# Nanobody design against a PqqD family protein

The site on this PqqD family protein, from an Anaerolineae bacterium, posed a mixed chemical problem. Nonpolar helix side chains lay among acidic ones and beside a strand, so a binder had to cover greasy surface without leaving charges or backbone groups unpaired. All structures and binding effects here came from computer prediction, and none was measured.

Target sequence: MQATDTPRHSSQATHEMVGEEALVINLNSGSYYELNDTGARFWQLIDGQRTITDCARIIAADYEEVDIAEVEADLLELAAQFQAEGLIVI

Starting nanobody, 118 residues: EVQLVESGGGLVQPGGSLRLSCAASGYTVSRMYTGWYRQAPGKGREFVAAIDRDGDLSYADSVKGRFTISRDNSKNTVYLQMNSLRAEDTAVYYCAAVLGRRASLTYWGQGTQVTVSS

Here is the predicted structure of the unmutated complex.
């Protein structure tokens, strides 16, 4: 997973918002995943057009966090796990 | 995929001890935050204890000195040693694994019942 990748949701993943958080479900496995508010925001920014860096920039600005490098590191780790769980594709 | 399986719950008398296990697959326990939470009937889920990816330990005030969290990397398992158990410790105990810090993903186990009664 690279910061310049433009991931998109798998057609086999669905989600439901619970307040600012999200529950994501892999329809193939039946597994579900709980995302906190920032994780849910990232999930919603994934559109096949935004890079991971783009998502990090948006999230850092939205939450008054100015350390984009820390946000990007978190999103790279989370995106790699989303991919490993079959929730996103490149 | 990540799976968490709790075990070791049961019925115990006040003052007794139990050891809970959280066996993990699909991740390495030394690389993720792993915590124990509990939920008594009619109450919300509350934090009990955790071990983070750096090995730092955290405990709720209500369990400090009585409960000990530990990790066995060779068995990919996190333990909760519960001593001096009290009736108020009665709950379903859940293991949780958390990936990330600001943006996080949480996996939950199915829970194991602990009942403390005379």
């Amino acid at each position: 997973m690279q910061a310049t990748d433009t991931p998109r949701h798998s057609s086999q993943a669905t989600h439901e918002m619970v307040g600012e958080e999200a529950l994501v479900i892999n329809l193939n496995s039946g597994s579900y995943y709980e995302l906190n508010d920032t994780g849910a925001r990232f999930w919603q920014l994934i559109d096949g057009q935004r890079t991971i860096t783009d998502c990090a920039r948006i999230i850092a600005a939205d939450y008054e966090e100015v350390d984009i490098a820390e946000v990007e590191a978190d999103l790279l780790e989370l995106a790699a796990q989303f991919q490993a769980e079959g929730l996103i594709v490149i | 995929e990540v799976q968490l399986v709790e075990s070791g719950g049961g019925l115990v008398q006040p003052g007794g001890s139990l050891r809970l296990s959280c066996a993990a697959s699909g991740y390495t326990v030394s690389r993720m935050y792993t915590g124990w939470y509990r939920q008594a009937p009619g109450k919300g889920r509350e934090f009990v204890a955790a071990i983070d990816r750096d090995g730092d330990l955290s405990y709720a005030d209500s369990v400090k000195g009585r409960f000990t969290i530990s990790r066995d990397n060779s068995k990919n398992t996190v333990y909760l040693q519960m001593n001096s158990l009290r009736a108020e410790d009665t709950a379903v105990y859940y293991c949780a694994a958390v990936l990330g810090r600001r943006a996080s993903l949480t996996y939950w186990g199915q829970g194991t019942q602990v009942t403390v009664s005379s």

Numbering is sequential along each chain, with no antibody scheme applied. The starting nanobody bound mainly through CDR3, whose Ser104 and Thr106 paired backbone to backbone with target Asn36 and Glu34, while its Leu105 lay against nonpolar side chains. Each candidate was made from, and compared with, the best design so far, called the working design.

Candidate 1. It would seem that p.Gly100Ala + p.Tyr107Asn left predicted affinity far lower, and the pair was dropped. Binder Gly100 had only grazed target Glu77, while Tyr107 had rested on target Tyr33 and hydrogen-bonded to Gln81. No reliable pose emerged. Either a stiffer loop or the missing ring could have been responsible.

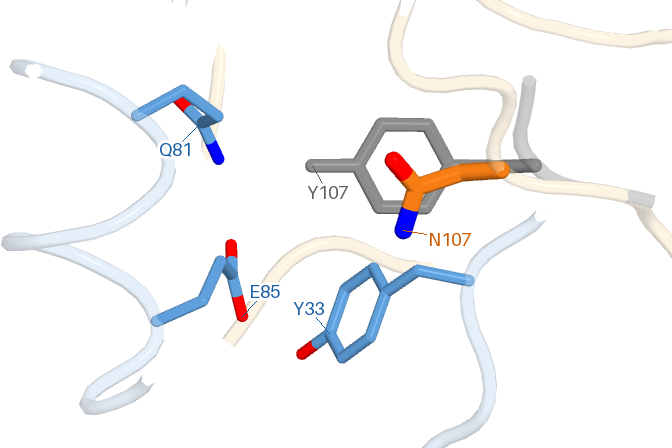
Close-up of p.Tyr107Asn with target Tyr33, Gln81 and Glu85, showing the old side chain in gray, the new one in orange and the target in blue. Only one of the repeated predictions is pictured each time, with dashes for its possible hydrogen bonds; some don't hold up in repeat predictions, and the text doesn't count them.

Candidate 2. When p.Ala103Phe + p.Tyr107Phe was made, predicted recognition of the target improved. Binder Ala103 had touched only target Thr38, whereas Phe103 also reached Ile59, Val71, Asp74 and Leu75, a largely nonpolar helical patch suited to a ring. Phe107 gave up the hydrogen bond to target Gln81 but packed against Tyr33, Gln81 and Glu85. Added burial plausibly outweighed both the loss of binder Arg53's salt bridge to target Glu77 and the approach of binder Glu1 to the like-charged target Glu85. Both mutations entered the working design.

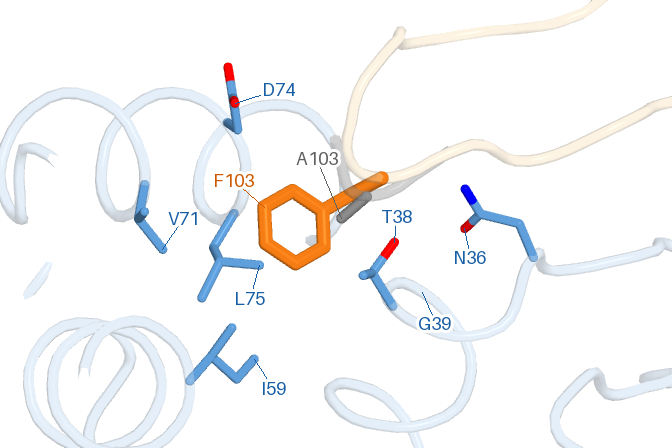
Close-up of p.Ala103Phe with target Thr38, Ile59, Val71, Asp74 and Leu75.

Candidate 3. With p.Leu99Gln, the nanobody was expected to bind about as tightly as before. Both side chains lay against target Gln81, suggesting that this CDR3 contact did not need a purely nonpolar residue. Leu99 was retained.

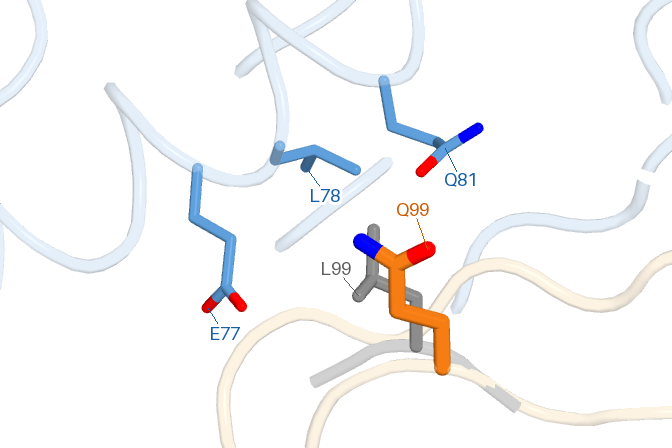
Close-up of p.Leu99Gln with target Glu77, Leu78 and Gln81.

Candidate 4. Swapping in p.Arg102Gly + p.Thr106Ile gave a far weaker predicted binder, which was discarded. In the working design, Arg102 made salt bridges to target Glu70 and Asp74 and backbone hydrogen bonds to Asn36 and Thr38, while binder Thr106 paired with the backbone of target Glu34. The mutant could not be placed with confidence. Removing a charge that suited the acidic helix was a plausible cause, though not separable from the isoleucine's effect.

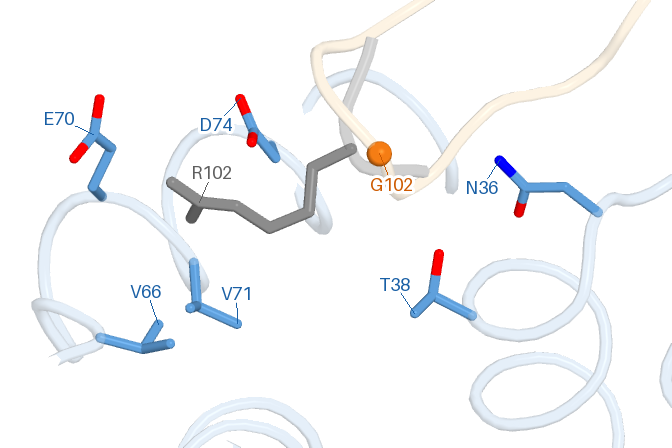
Close-up of p.Arg102Gly with target Asn36, Thr38, Glu70 and Asp74.

Candidate 5. Relative to the working design, p.Leu105Met made the modelled interaction stronger and was carried forward. Methionine touched the same target residues as leucine: Tyr33, Leu35, Leu78, Gln81 and Phe82. The contacts therefore did not explain the gain, although a flexible, unbranched chain may have fitted this pocket between strand and helix more closely.

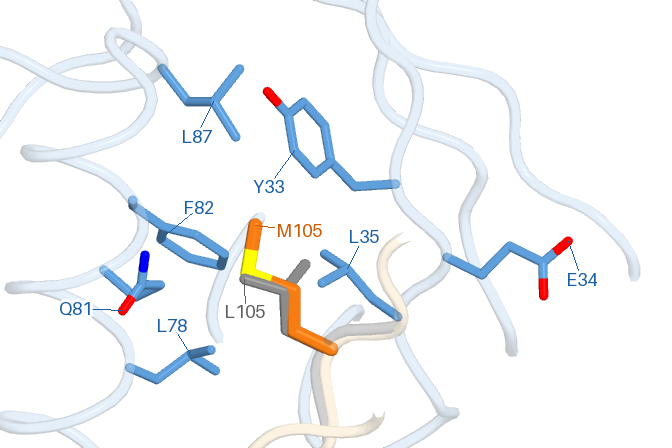
Close-up of p.Leu105Met with target Tyr33, Leu35, Leu78, Gln81 and Phe82.

Candidate 6. Taken together, p.Phe103Tyr + p.Phe107Pro appeared to disfavor predicted binding strongly and were rejected. Binder Tyr103 kept most of the helical patch but lost target Val71, and Pro107 held target Tyr33 without Gln81 or Glu85. Binder Val2 gained contact with target Glu85, while Met105 lost target Leu78. A hydroxyl in a nonpolar patch and a proline constraining the backbone were both possible liabilities.

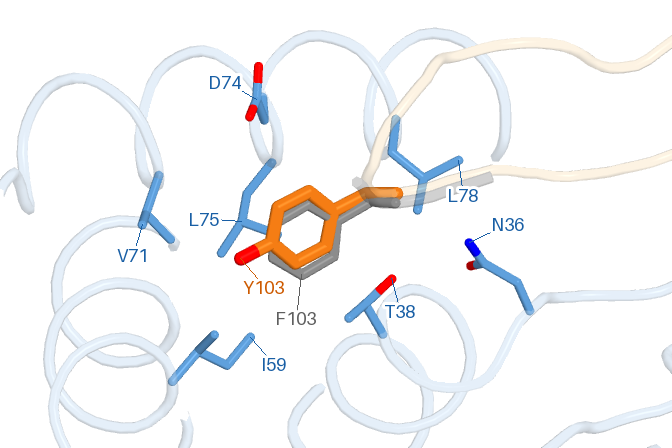
Close-up of p.Phe103Tyr with target Thr38, Ile59, Val71, Asp74 and Leu75.

Candidate 7. It seemed that p.Arg102Leu + p.Met105Gln left computed affinity far lower, so neither was kept. The pair removed the binder's charge facing target Glu70 and Asp74 and put a polar amide where methionine had met target Leu35, Leu78 and Phe82. Either mismatch might have explained the lack of a credible pose.

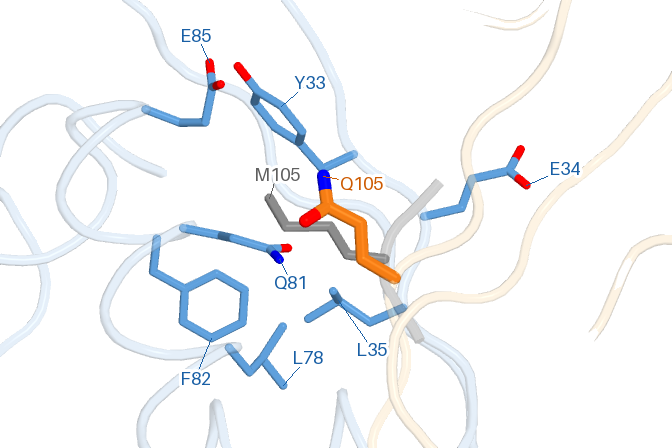
Close-up of p.Met105Gln with target Tyr33, Leu35, Leu78 and Phe82.

Candidate 8. Once p.Thr106His was made, predicted recognition deteriorated, and threonine stayed. The backbone hydrogen bond to target Glu34 survived, so the contacts offered no explanation. Threonine's preference for extended backbone conformations may have helped this stretch of CDR3 lie along the target strand.

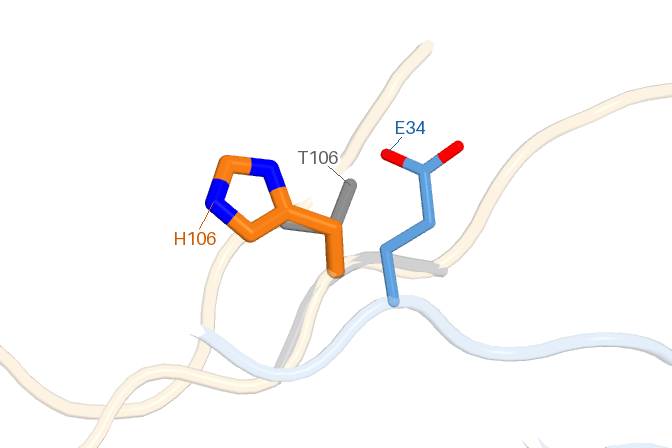
Close-up of p.Thr106His with target Glu34.

Candidate 9. With p.Phe103Thr + p.Met105Trp, the nanobody was expected to bind far less tightly and was set aside. No dependable pose was found. Threonine was probably too small for the patch around target Ile59 and Leu75, and tryptophan may have crowded the pocket at target Leu35 and Phe82, but their effects were not separated.

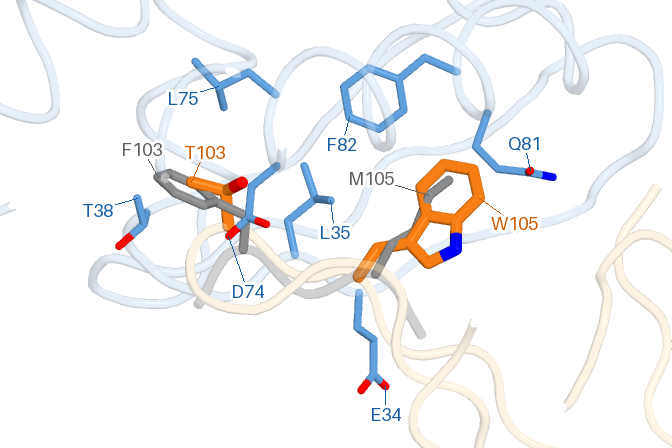
Close-up of p.Phe103Thr + p.Met105Trp with target Leu35, Thr38, Leu75 and Phe82.

Candidate 10. Swapping in p.Met105Val produced a much weaker predicted binder. Valine still met target Tyr33, Leu35 and Leu78 but no longer reached Gln81 or Phe82. Nonpolar character alone was apparently insufficient without the length to span the pocket, and Met105 remained.

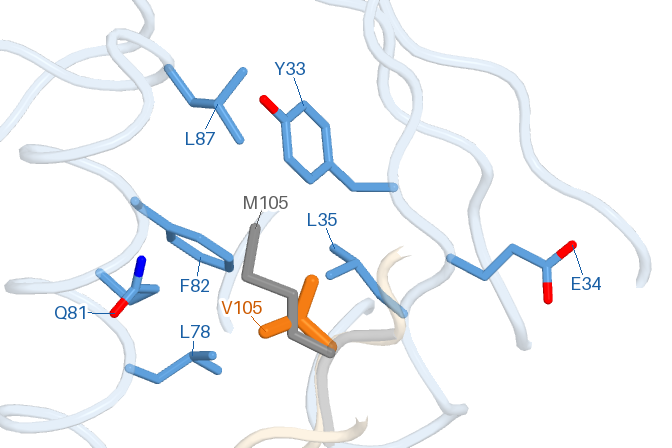
Close-up of p.Met105Val with target Tyr33, Leu35, Leu78, Gln81 and Phe82.

Candidate 11. Against the working design, p.Ser104Gln + p.Phe107Tyr made the modelled interaction weaker and was not adopted. Binder Gln104 kept the backbone bonds to target Asn36 but lacked serine's side-chain hydrogen bond, perhaps being too long to make it. Tyr107 touched only target Tyr33, and binder Arg45 lost its hydrogen bond to target Tyr32. Either mutation could have contributed.

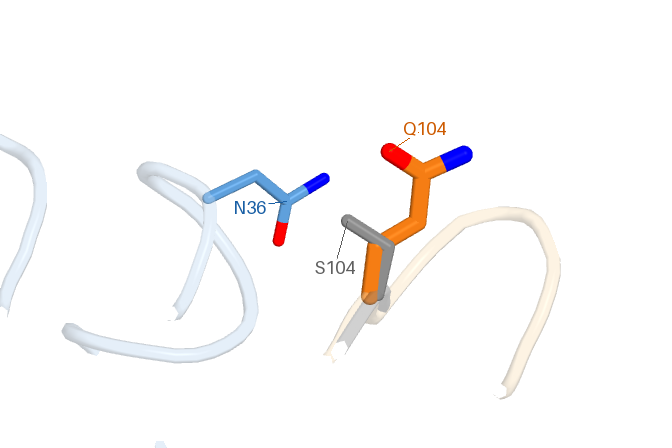
Close-up of p.Ser104Gln with target Asn36.

Candidate 12. As a pair, p.Arg102Lys + p.Phe107Lys appeared to disfavor binding in the prediction and were dropped. Binder Lys102 kept the backbone hydrogen bonds but not the salt bridges to target Glu70 and Asp74, which arginine's broader charged group may have reached more easily. Lys107 stayed on target Tyr33 and paired with Glu85 but lost Gln81, while binder Met105 lost target Leu78. Further salt bridges, from binder Arg45 to target Glu34 and binder Arg101 to target Glu77, evidently did not compensate.

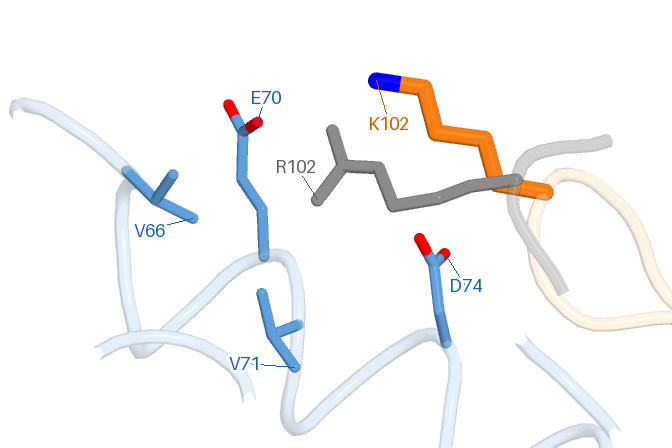
Close-up of p.Arg102Lys with target Val66, Glu70, Val71 and Asp74.

Candidate 13. It would seem that p.Gly100Asn + p.Met105Tyr left predicted affinity much lower, and the working design stood. The complex had no trustworthy pose. Tyrosine brought a rigid ring and a hydroxyl to the pocket around target Leu35 and Phe82, while asparagine replaced a glycine near target Glu77 that may have helped the loop turn. Neither could be blamed alone.

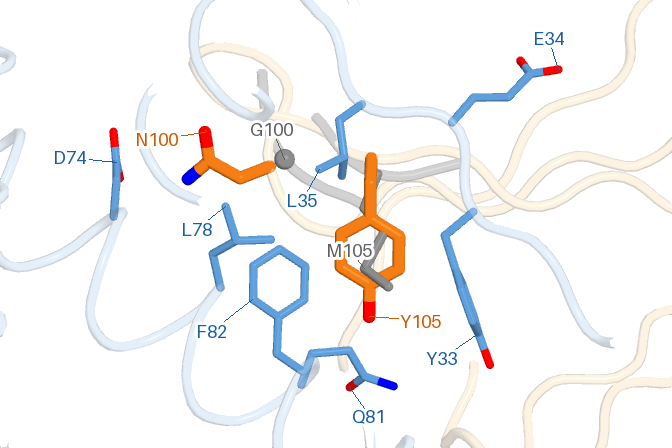
Close-up of p.Gly100Asn + p.Met105Tyr with target Tyr33, Leu35, Leu78 and Phe82.

Candidate 14. When p.Phe107Tyr was made alone, predicted recognition deteriorated sharply, so Phe107 was kept. Tyrosine preserved the packing against target Tyr33, Gln81 and Glu85 and even added a hydrogen bond to Gln81. The contacts did not account for the loss, though the cost of stripping water from the hydroxyl was one possibility.

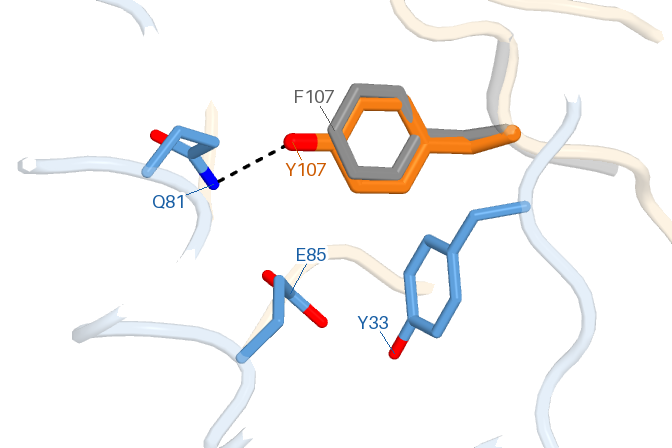
Close-up of p.Phe107Tyr with target Tyr33, Gln81 and Glu85.

Candidate 15. With p.Leu99Val + p.Phe107Ala, binding was expected to be far weaker, and both were discarded. Binder Val99 still touched target Gln81, but Ala107 reached only target Tyr33, and Met105 lost target Leu78. Binder Val2 met target Glu85 and binder Arg53 regained its salt bridge to target Glu77, without rescuing the design. The missing ring was the likelier cause, although it was not isolated.

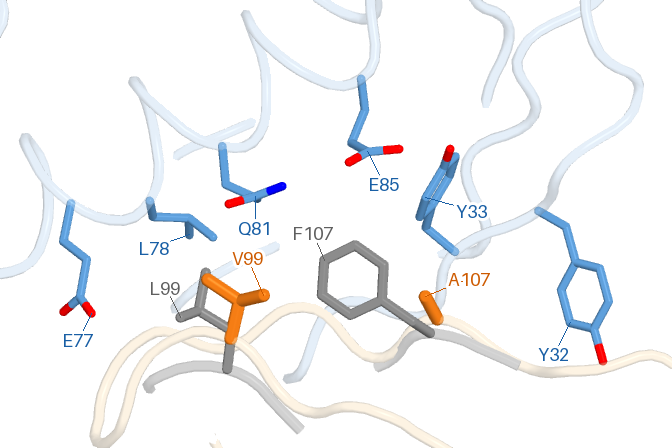
Close-up of p.Leu99Val + p.Phe107Ala with target Tyr33, Glu77, Gln81 and Glu85.

Candidate 16. Swapping in p.Thr34Val + p.Leu57Ile gave a stronger predicted binder, which became the working design. Neither binder position, in CDR1 and CDR2 respectively, touched the target consistently before or after, so contacts could not explain the gain. An indirect effect on the nanobody's own packing was conceivable, from either mutation or both.

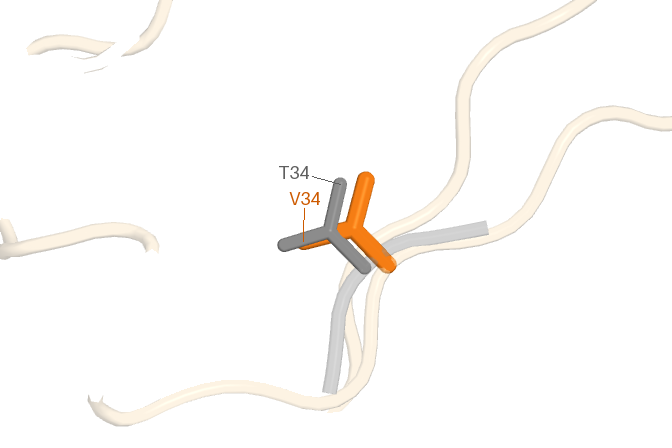
Close-up of p.Thr34Val, with no target residue near enough to be drawn.

Candidate 17. Relative to this updated working design, p.Phe107Tyr made the modelled interaction weaker and was rejected. The ring kept target Tyr33 and Glu85 but lost Gln81, which binder Tyr27 now touched. Tyrosine's contacts had varied among candidates while the direction of the outcome had not, suggesting that the hydroxyl itself was unwelcome.

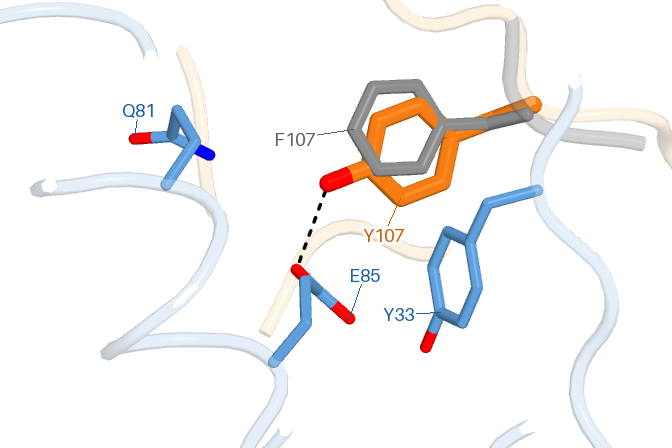
Close-up of p.Phe107Tyr with target Tyr33, Gln81 and Glu85.

Candidate 18. Taken on its own, p.Phe103Gly appeared to disfavor predicted binding heavily and was not kept. Glycine made a backbone hydrogen bond to target Asn36 but gave up all packing against Thr38, Ile59, Val71, Asp74 and Leu75. Binder Arg102 also lost its backbone bond to target Thr38, so the ring probably both covered the patch and steadied the loop.

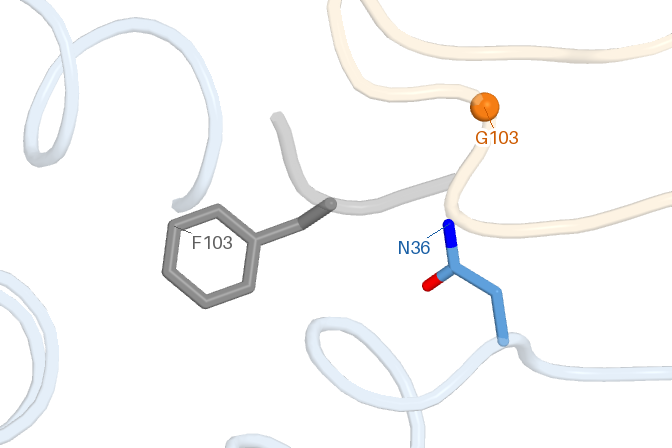
Close-up of p.Phe103Gly with target Asn36, with the old binder superimposed on the new pose.

The best design overall was candidate 16, carrying p.Thr34Val + p.Leu57Ile + p.Ala103Phe + p.Leu105Met + p.Tyr107Phe. It was predicted to bind far better than the starting nanobody, with a confidently modelled interface.

Final sequence: EVQLVESGGGLVQPGGSLRLSCAASGYTVSRMYVGWYRQAPGKGREFVAAIDRDGDISYADSVKGRFTISRDNSKNTVYLQMNSLRAEDTAVYYCAAVLGRRFSMTFWGQGTQVTVSS

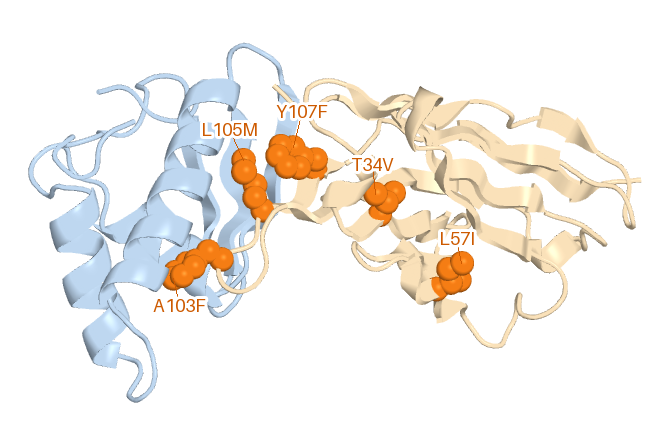
The whole final complex, with the target in pale blue, the binder in pale orange and side chains that differ from the start as orange spheres.

For this target, the predictions favored a CDR3 with well-fitted nonpolar side chains: Phe103 on the patch around target Ile59, Val71 and Leu75, Met105 in the pocket lined by target Leu35, Leu78 and Phe82, and Phe107 across target Tyr33, Gln81 and Glu85. Between them, binder Ser104 and Thr106 supplied backbone pairing with target Asn36 and Glu34, and framework Trp108 also held target Glu34. Arginine at binder 102 and glycine at 100 seemed worth keeping, although both were replaced only in double mutants and the arginine's salt bridges were absent from the final model. Binder position 99 tolerated glutamine.

The predictions argued most directly against glycine at binder 103, valine at 105, histidine at 106 and tyrosine at 107. Polar or aromatic residues at 105 also fared badly, though only in pairs. Extra salt bridges or hydrogen bonds did not make up for lost nonpolar packing.